Nanobody variants against a methionine-rich face of PCu(A)C

This site on the copper chaperone PCu(A)C from Gemmatimonadota posed a mixed chemical problem. Flexible methionines and aromatic rings lay among several arginines and a glutamate, so a binder had to cover greasy surface without stranding charges away from water. Every structure and binding outcome here came from computation, and none was measured.

The target, possibly one domain of the full protein: MAFLLAVAALPLGAQAPAVTAVTAVTARDAFTFETPAGRKVTAVFAILENRGPAPRAVVGGATAVADTLELHEMKRGGGMMQMSPVPSIDIPAGGAVALRPGGLHLMLFGVRQPLVAGDTITVTLTLDDGTRLPIAAEVRKRQGMMR

The starting nanobody: EVQLVESGGGLVQPGGSLRLSCAASGRISSFNVMAWYRQAPGKGRELVAGIIFFGFTIYADSVKGRFTISRDNAKNTLYLQMNSLRPEDTAVYYCAAISSGNVGVDVSKPSSLDYWGQGTLVTVSS

Structure prediction before any mutation:
């Protein structure tokens, strides 16, 4: 029973698999900030784009660099600074959602080792259709926030 | 025990600037939220500015565009840069923080903060 791999015979120049392998949801501009020793909580930001005709939602995620990933929202209003978990993050059909400071973001709890600027970490999101979306997030230096 | 100590207050003319500092005995990188409050004579404490550990900031409407909150983890210090000062900015200014276990806090309510400094007086007067 060889399911083999006649795959190797695919035309090189056409690379139709890249076209047929296009996922409807992709991520870009993903980053987190470096963490000093002892800091066990951080946030990941990105832009999630949905090129498909159906709406999608992020319903969870995981990463090897932390114990837990939660979906969070920060709301502003009346001097309020409140971050709270949300059950999902919607990505409109044919649209995008930004995960940014002051809004929706991914929270990492139990960060296992310091995150160092210049590194890349992987966060894998789970969509409502069961699809897994790996995101490569760059670890950036924090600008000394008003130094 | 965590201690927060404010400094940099003083007398300044309207239109002037001051920078307040808040030194911490513990590492400020361990606080999820830090904030500046102020209390004018006969008034309650009110939020001036807040900062979350990843750098997101908020400001009271009365200080937006004039005041800037920041922190420097290497110097273990929280700052408030106050520009274009007005007589109504006269108050005792307090540094405050919440411990690492809490990420959802209403900084508009002073009771939400766990640690407080003793305050530094700012007087804006001609």
């Amino acid at each position: 029973m060889a399911f083999l791999l006649a795959v190797a015979a695919l035309p090189l120049g056409a690379q139709a698999p890249a076209v047929t392998a296009v996922t409807a949801v992709t991520a870009r501009d993903a980053f987190t900030f470096e963490t000093p020793a002892g800091r066990k909580v951080t946030a990941v930001f990105a832009i999630l784009e949905n090129r498909g005709p159906a709406p999608r939602a992020v319903v969870g995620g995981a990463t090897a660099v932390a114990d837990t990933l939660e979906l969070h929202e920060m709301k502003r209003g009346g001097g309020m600074m409140q971050m709270s978990p949300v059950p999902s993050i919607d990505i409109p059909a044919g649209g995008a959602v930004a995960l940014r400071p002051g809004g929706l973001h991914l929270m990492l709890f139990g960060v296992r080792q310091p995150l160092v600027a210049g590194d890349t970490i992987t966060v894998t999101l789970t969509l409502d259709d069961g699809t897994r979306l790996p995101i490569a997030a760059e670890v950036r230096k924090r600008q000394g926030m008003m130094r | 025990e965590v201690q927060l100590v404010e400094s940099g207050g003083g007398l300044v003319q309207p239109g002037g600037s001051l920078r307040l500092s808040c030194a911490a005995s513990g590492r400020i990188s361990s606080f999820n939220v830090m904030a500046w409050y102020r209390q004018a004579p006969g008034k309650g404490r009110e939020l001036v500015a807040g900062i979350i550990f990843f750098g997101f900031t908020i400001y009271a409407d009365s200080v937006k565009g004039r005041f800037t909150i920041s922190r420097d983890n290497a110097k273990n210090t929280l700052y408030l840069q106050m520009n274009s000062l007005r007589p109504e900015d006269t108050a005792v200014y307090y540094c405050a923080a919440i411990s690492s276990g809490n990420v959802g806090v209403d900084v508009s309510k002073p009771s939400s903060l766990d640690y407080w400094g003793q305050g530094t007086l700012v007087t804006v007067s001609s």

Numbering runs sequentially along each chain, without an antibody scheme. All swaps were in the nanobody, and each mutant was compared with the working design, the best one up to that point.

The first mutant combined Ile52→Ser, Phe54→Asp and Ile58→Gly in CDR2. Both isoleucines lay against the target's Met81 and nearby residues, while Phe54 touched target Ala43, Phe45, Met83 and Pro101. Predicted affinity decreased, and no reliable complex emerged. Stripping away so much nonpolar surface was the likely cause, though no single swap could be blamed.

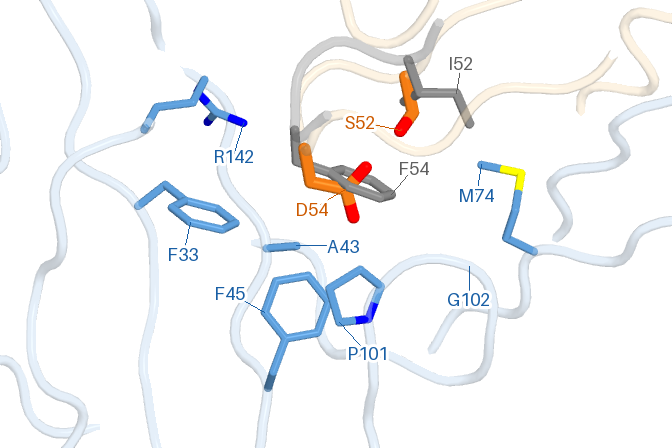
Phe54→Asp and Ile52→Ser near target Phe45, Met74 and Pro101, with old side chains gray, new ones orange and target residues blue. Each close-up shows one of several predicted models, with close polar atoms joined by dashes; some don't hold up in repeat predictions, and the text doesn't count them.

Val105→Gln changed a CDR3 residue that only grazed target Met81 and Gln82. The ranking stayed about level, and valine was retained. The glutamine's placement was uncertain, but valine had apparently contributed little that could be lost.

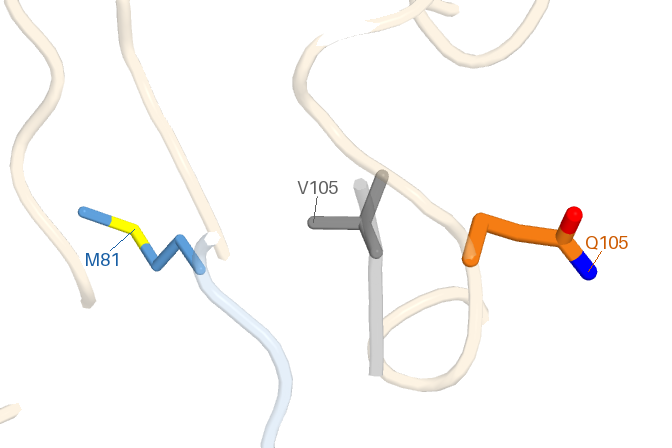
Val105→Gln beside target Met81, with the mutant overlaid on the earlier pose.

Gly55→Asp added a side chain where CDR2 just brushed target Met145. This mutant ranked worse and gave no dependable pose. That faint contact did not explain the result, although the loop may have needed glycine's small size or backbone freedom.

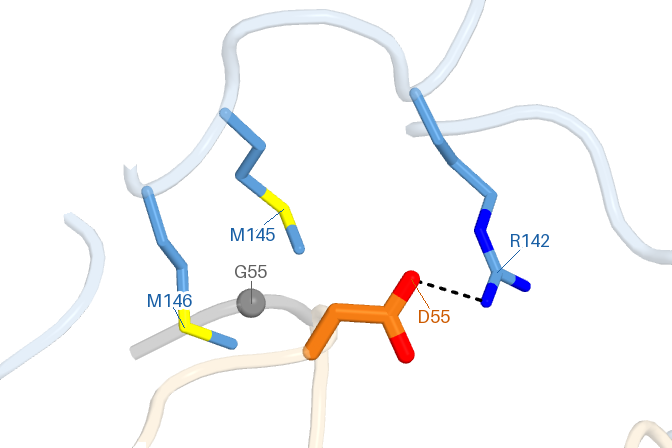
Gly55→Asp near target Arg142, Met145 and Met146.

Val103→Arg replaced a CDR3 side chain resting on target Met83. Predicted affinity rose, and this became the working design. The arginine lay against target Phe109 and formed a salt bridge with Glu70, suggesting that its length let it cover nonpolar surface while reaching an opposite charge. Other contacts shifted too: binder Val105 gained a backbone hydrogen bond to target Met83, while binder Phe54 lost touch with that methionine.

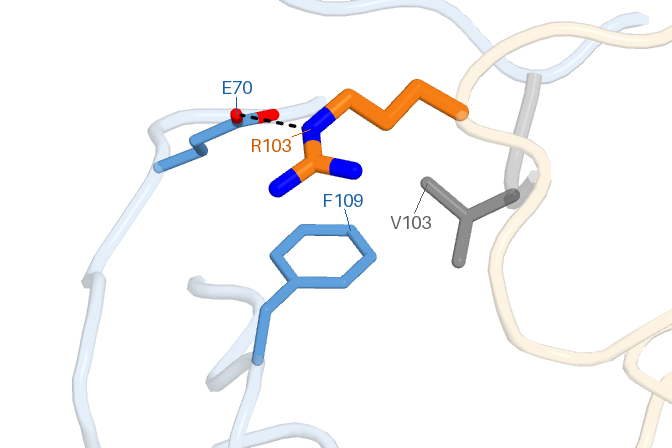
Val103→Arg with target Glu70 and Phe109, the earlier binder overlaid on the mutant's pose.

Arg103→Lys, Asp106→Ser and Ser108→Glu came together. Arg103 held the bridge to target Glu70, Asp106 skimmed target Met80 through Gln82, and Ser108 leaned on Met80. The mutant was predicted to bind more weakly and could not be placed reliably. Keeping a positive charge at 103 was evidently insufficient in this combination, but either accompanying swap might have been responsible.

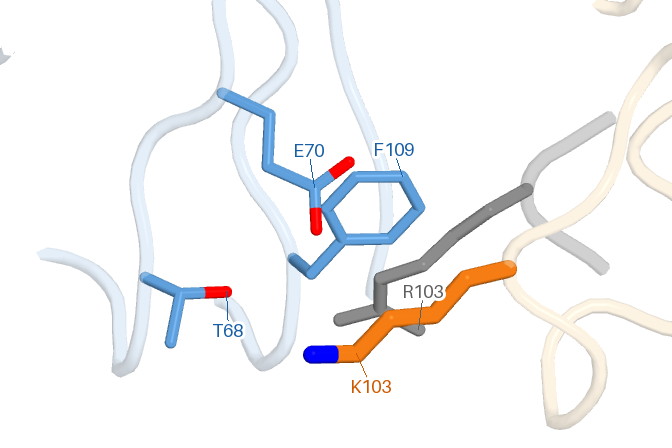
Arg103→Lys near target Thr68, Glu70 and Phe109.

The next mutant carried Arg27→Phe, Phe53→Leu and Arg103→Pro. In CDR1, Arg27 hydrogen-bonded to the backbone of target Ala37. Phe53 sat among target Arg39, Val41, Thr42 and Met107, and Arg103 paired with target Glu70. Predicted affinity fell sharply, leaving no trustworthy structure. Proline could not keep the salt bridge and may have distorted CDR3, while the other swaps put contacts in CDR1 and CDR2 at risk.

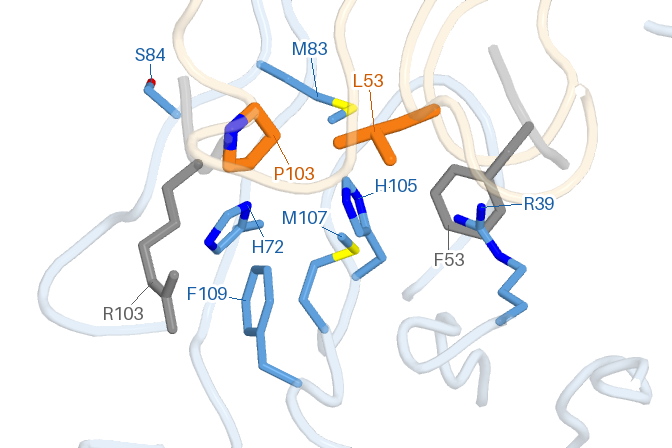
Arg103→Pro and Phe53→Leu overlaid on the earlier pose, near target Arg39, Met107 and Phe109.

Val105→Phe revisited a residue that now touched target Met83 and hydrogen-bonded to its backbone. The mutant ranked better and was carried forward. Phenylalanine kept both interactions and also reached target Met81, although binder Phe56 lost contact with target Met74. Methionines mould well around aromatic rings, so the larger side chain probably filled this patch more fully.

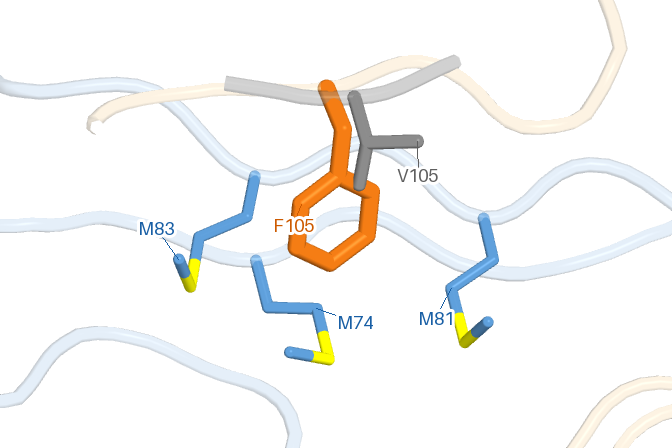
Val105→Phe among target Met74, Met81 and Met83.

Next door, Asp106→Leu replaced an acid lying against target Gln82. Predicted affinity decreased, so aspartate stayed. Leucine kept that contact and added target Met80, but binder Phe105 came away from target Met81, and binder Ser100 from target Val41. The local gain may have cost the rest of CDR3 its fit.

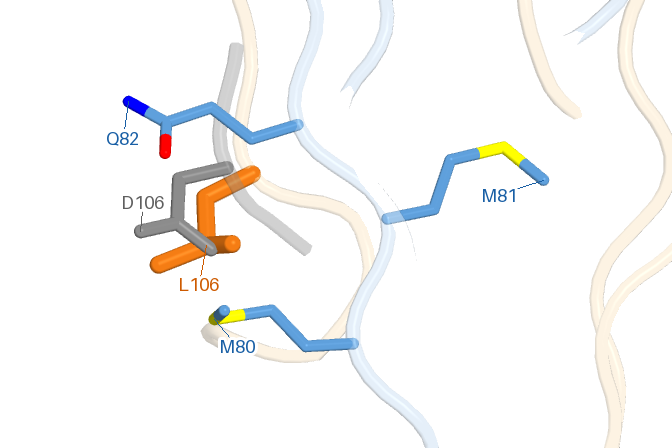
Asp106→Leu beside target Met80, Met81 and Gln82.

Arg103→Tyr, on its own, changed the residue contacting target Glu70 and Phe109. It ranked worse. Tyrosine found plenty to touch, hydrogen-bonding to target Arg39 and covering Val41, Met107 and Phe109, but the salt bridge was gone. The charge pair seemed to be worth more than those replacement contacts.

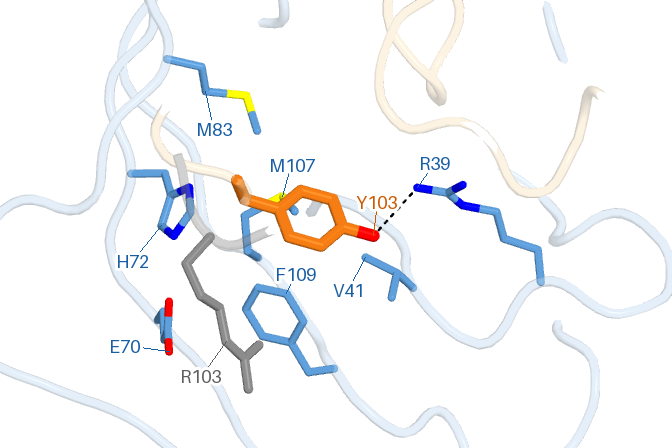
Arg103→Tyr with target Arg39, Val41, Glu70, Met107 and Phe109.

Phe54→Leu, Phe56→Lys and Phe105→Tyr altered three rings at once. Phe54 sat against target Phe33, Ala43, Phe45 and Pro101, Phe56 against target Arg76 and Gly102, and Phe105 against target Met81 and Met83. A large fall in predicted affinity followed, with no credible pose. Poorer aromatic packing and a lysine near the target's Arg76 were plausible causes that could not be separated.

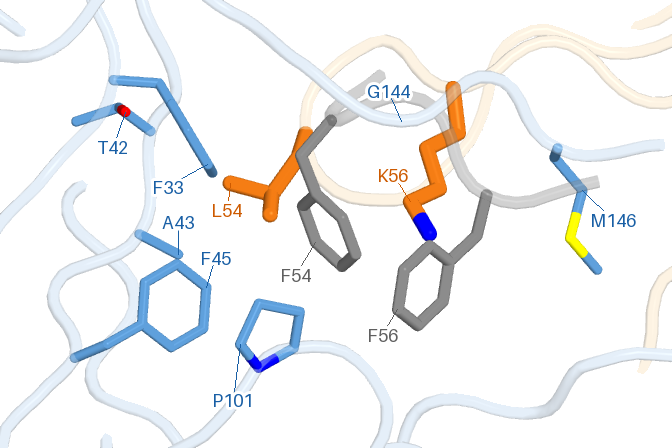
Phe54→Leu and Phe56→Lys near target Phe33, Ala43, Phe45 and Pro101.

Phe54→Gly removed only the ring facing target Phe33, Ala43, Phe45 and Pro101. The mutant ranked far worse, and its binding geometry was unresolved. This isolated swap pointed to Phe54 as a hydrophobic anchor, with glycine probably leaving a gap and loosening the loop.

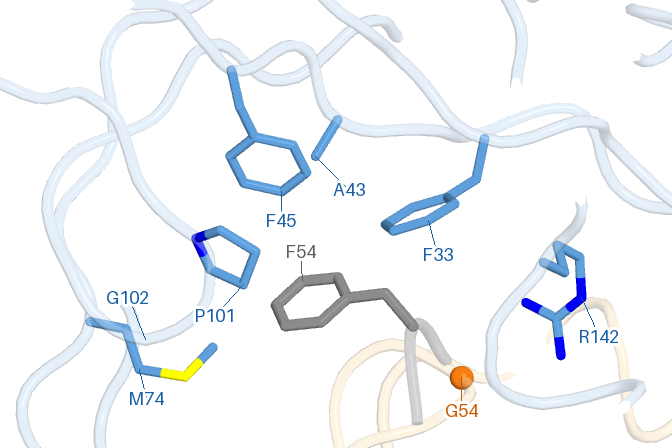
Phe54→Gly overlaid on the earlier pose, with target Phe33, Ala43, Phe45 and Pro101.

Phe53→Trp was then combined with Arg103→Phe and Phe105→Val. Phe53 touched target Arg39, Thr42 and Met107, while the CDR3 pair engaged target Glu70, Phe109, Met81 and Met83. The result was predicted to bind much more weakly and lacked a reliable pose. Losing the salt bridge and the ring at 105 could have accounted for this, so tryptophan's own effect remained unknown.

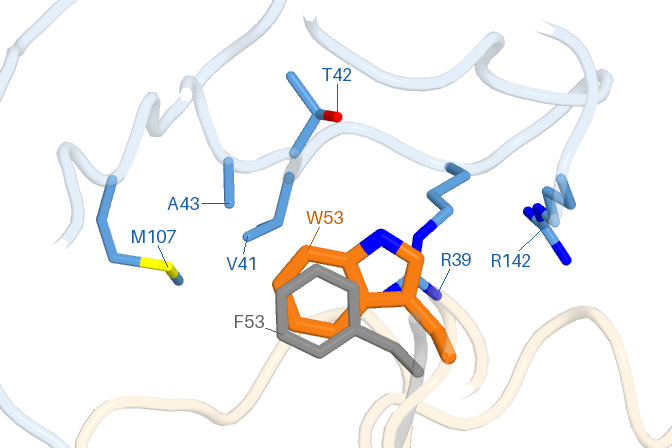
Phe53→Trp among target Arg39, Val41, Thr42, Met107 and Arg142.

Gly104→Arg put a long side chain where CDR3 had only glancing contact with target Met83 and Ser84. Predicted affinity increased, and the swap joined the working design. Arginine lay along target Ser84 and Pro85, while binder Phe105 lost its contact with target Met81. No new salt bridge appeared, so the benefit probably came from covering additional surface.

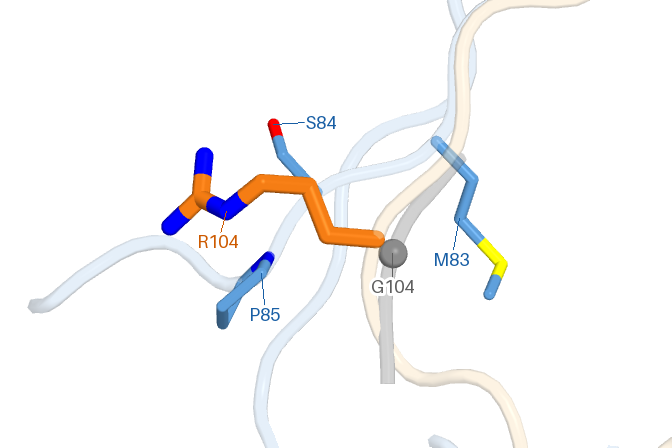
Gly104→Arg beside target Met83, Ser84 and Pro85.

In CDR1, Ser30→Asp changed a residue at the fringe of target Arg39. Predicted affinity was essentially unchanged, and the working design kept serine. Aspartate only skirted target Gly38 and Arg39, suggesting that a nearby opposite charge offered little without the geometry to pair.

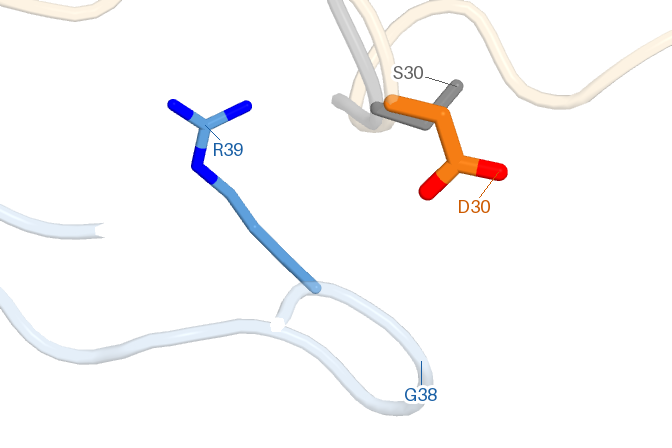
Ser30→Asp near target Gly38 and Arg39.

Ser30→Asp appeared again with Asn32→Asp and Ile58→Asp. Ser30 brushed target Arg39, Asn32 hydrogen-bonded to it, and Ile58 covered target Gly79, Met80 and Met81. This mutant was predicted to bind more tightly, and all three swaps were kept. Asp32 formed a salt bridge with target Arg39, Asp30 stayed peripheral, and Asp58 still touched target Met81. Binder Phe54 and Phe105 also picked up target Ala43 and Met74, respectively. The new bridge was an attractive explanation, but no mutant isolated it.

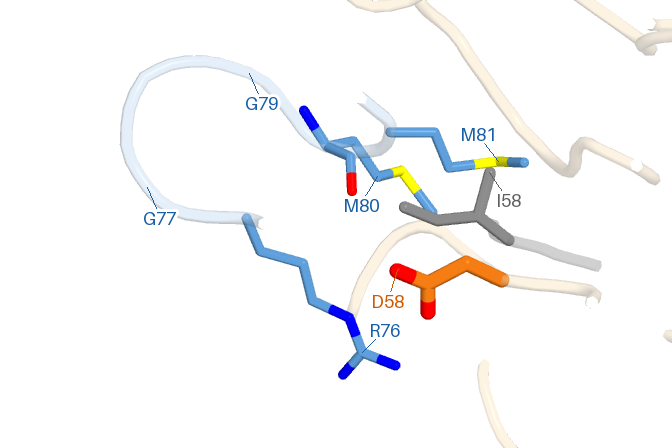
Ile58→Asp near target Arg76, Gly79, Met80 and Met81.

Asp32→Asn, Arg103→Tyr and Phe105→Tyr changed the partners of target Arg39 and Glu70, along with the ring on target Met74 and Met83. Predicted affinity fell steeply. Asn32 and Tyr103 each hydrogen-bonded to target Arg39, and Tyr105 kept its interactions with target Met83 but lost Met74. Binder Arg104 also slipped off target Ser84. Neutral contacts were probably poor substitutes for the salt bridges, though the added hydroxyl at 105 may have contributed.

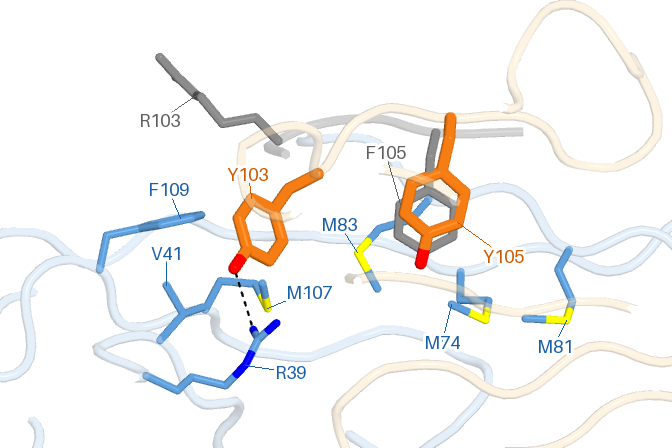
Arg103→Tyr and Phe105→Tyr with target Arg39, Met74, Met83 and Phe109.

The best design overall carried Ser30→Asp, Asn32→Asp, Ile58→Asp, Val103→Arg, Gly104→Arg and Val105→Phe. It ranked far better than the start, and its interface was modelled with confidence.

Its sequence: EVQLVESGGGLVQPGGSLRLSCAASGRISDFDVMAWYRQAPGKGRELVAGIIFFGFTDYADSVKGRFTISRDNAKNTLYLQMNSLRPEDTAVYYCAAISSGNRRFDVSKPSSLDYWGQGTLVTVSS

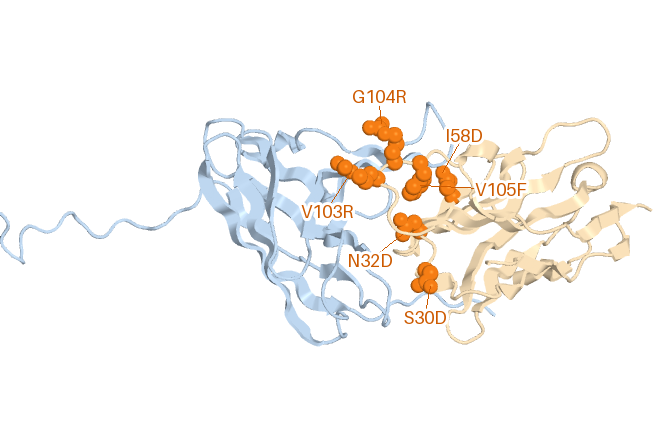
The whole final complex, with the target pale blue, the binder pale orange and side chains that differ from the start as orange spheres.

Taken together, the predictions favored an aromatic core accompanied by well-placed charges. In CDR2, that meant Phe54 on the target's Phe33, Ala43, Phe45 and Pro101, with glycine at 55. Binder Ile52, Phe53 and Phe56 packed around it, although none was tested alone. In CDR3, the preferred residues were arginine at 103 to reach target Glu70, arginine at 104 along target Ser84 and Pro85, and phenylalanine at 105 among the methionines, its backbone bonded to target Met83. In CDR1, an acid at 32 paired with target Arg39 appeared useful, on evidence from combined swaps only.

The changes to avoid were removing the ring at 54, putting aspartate at 55 or leucine at 106, and trading the salt bridges for neutral contacts. Extra hydrophobic surface or a nearby opposite charge did not by itself raise predicted affinity, and the benefit seemed to depend on where the side chain landed and how the rest of its loop settled.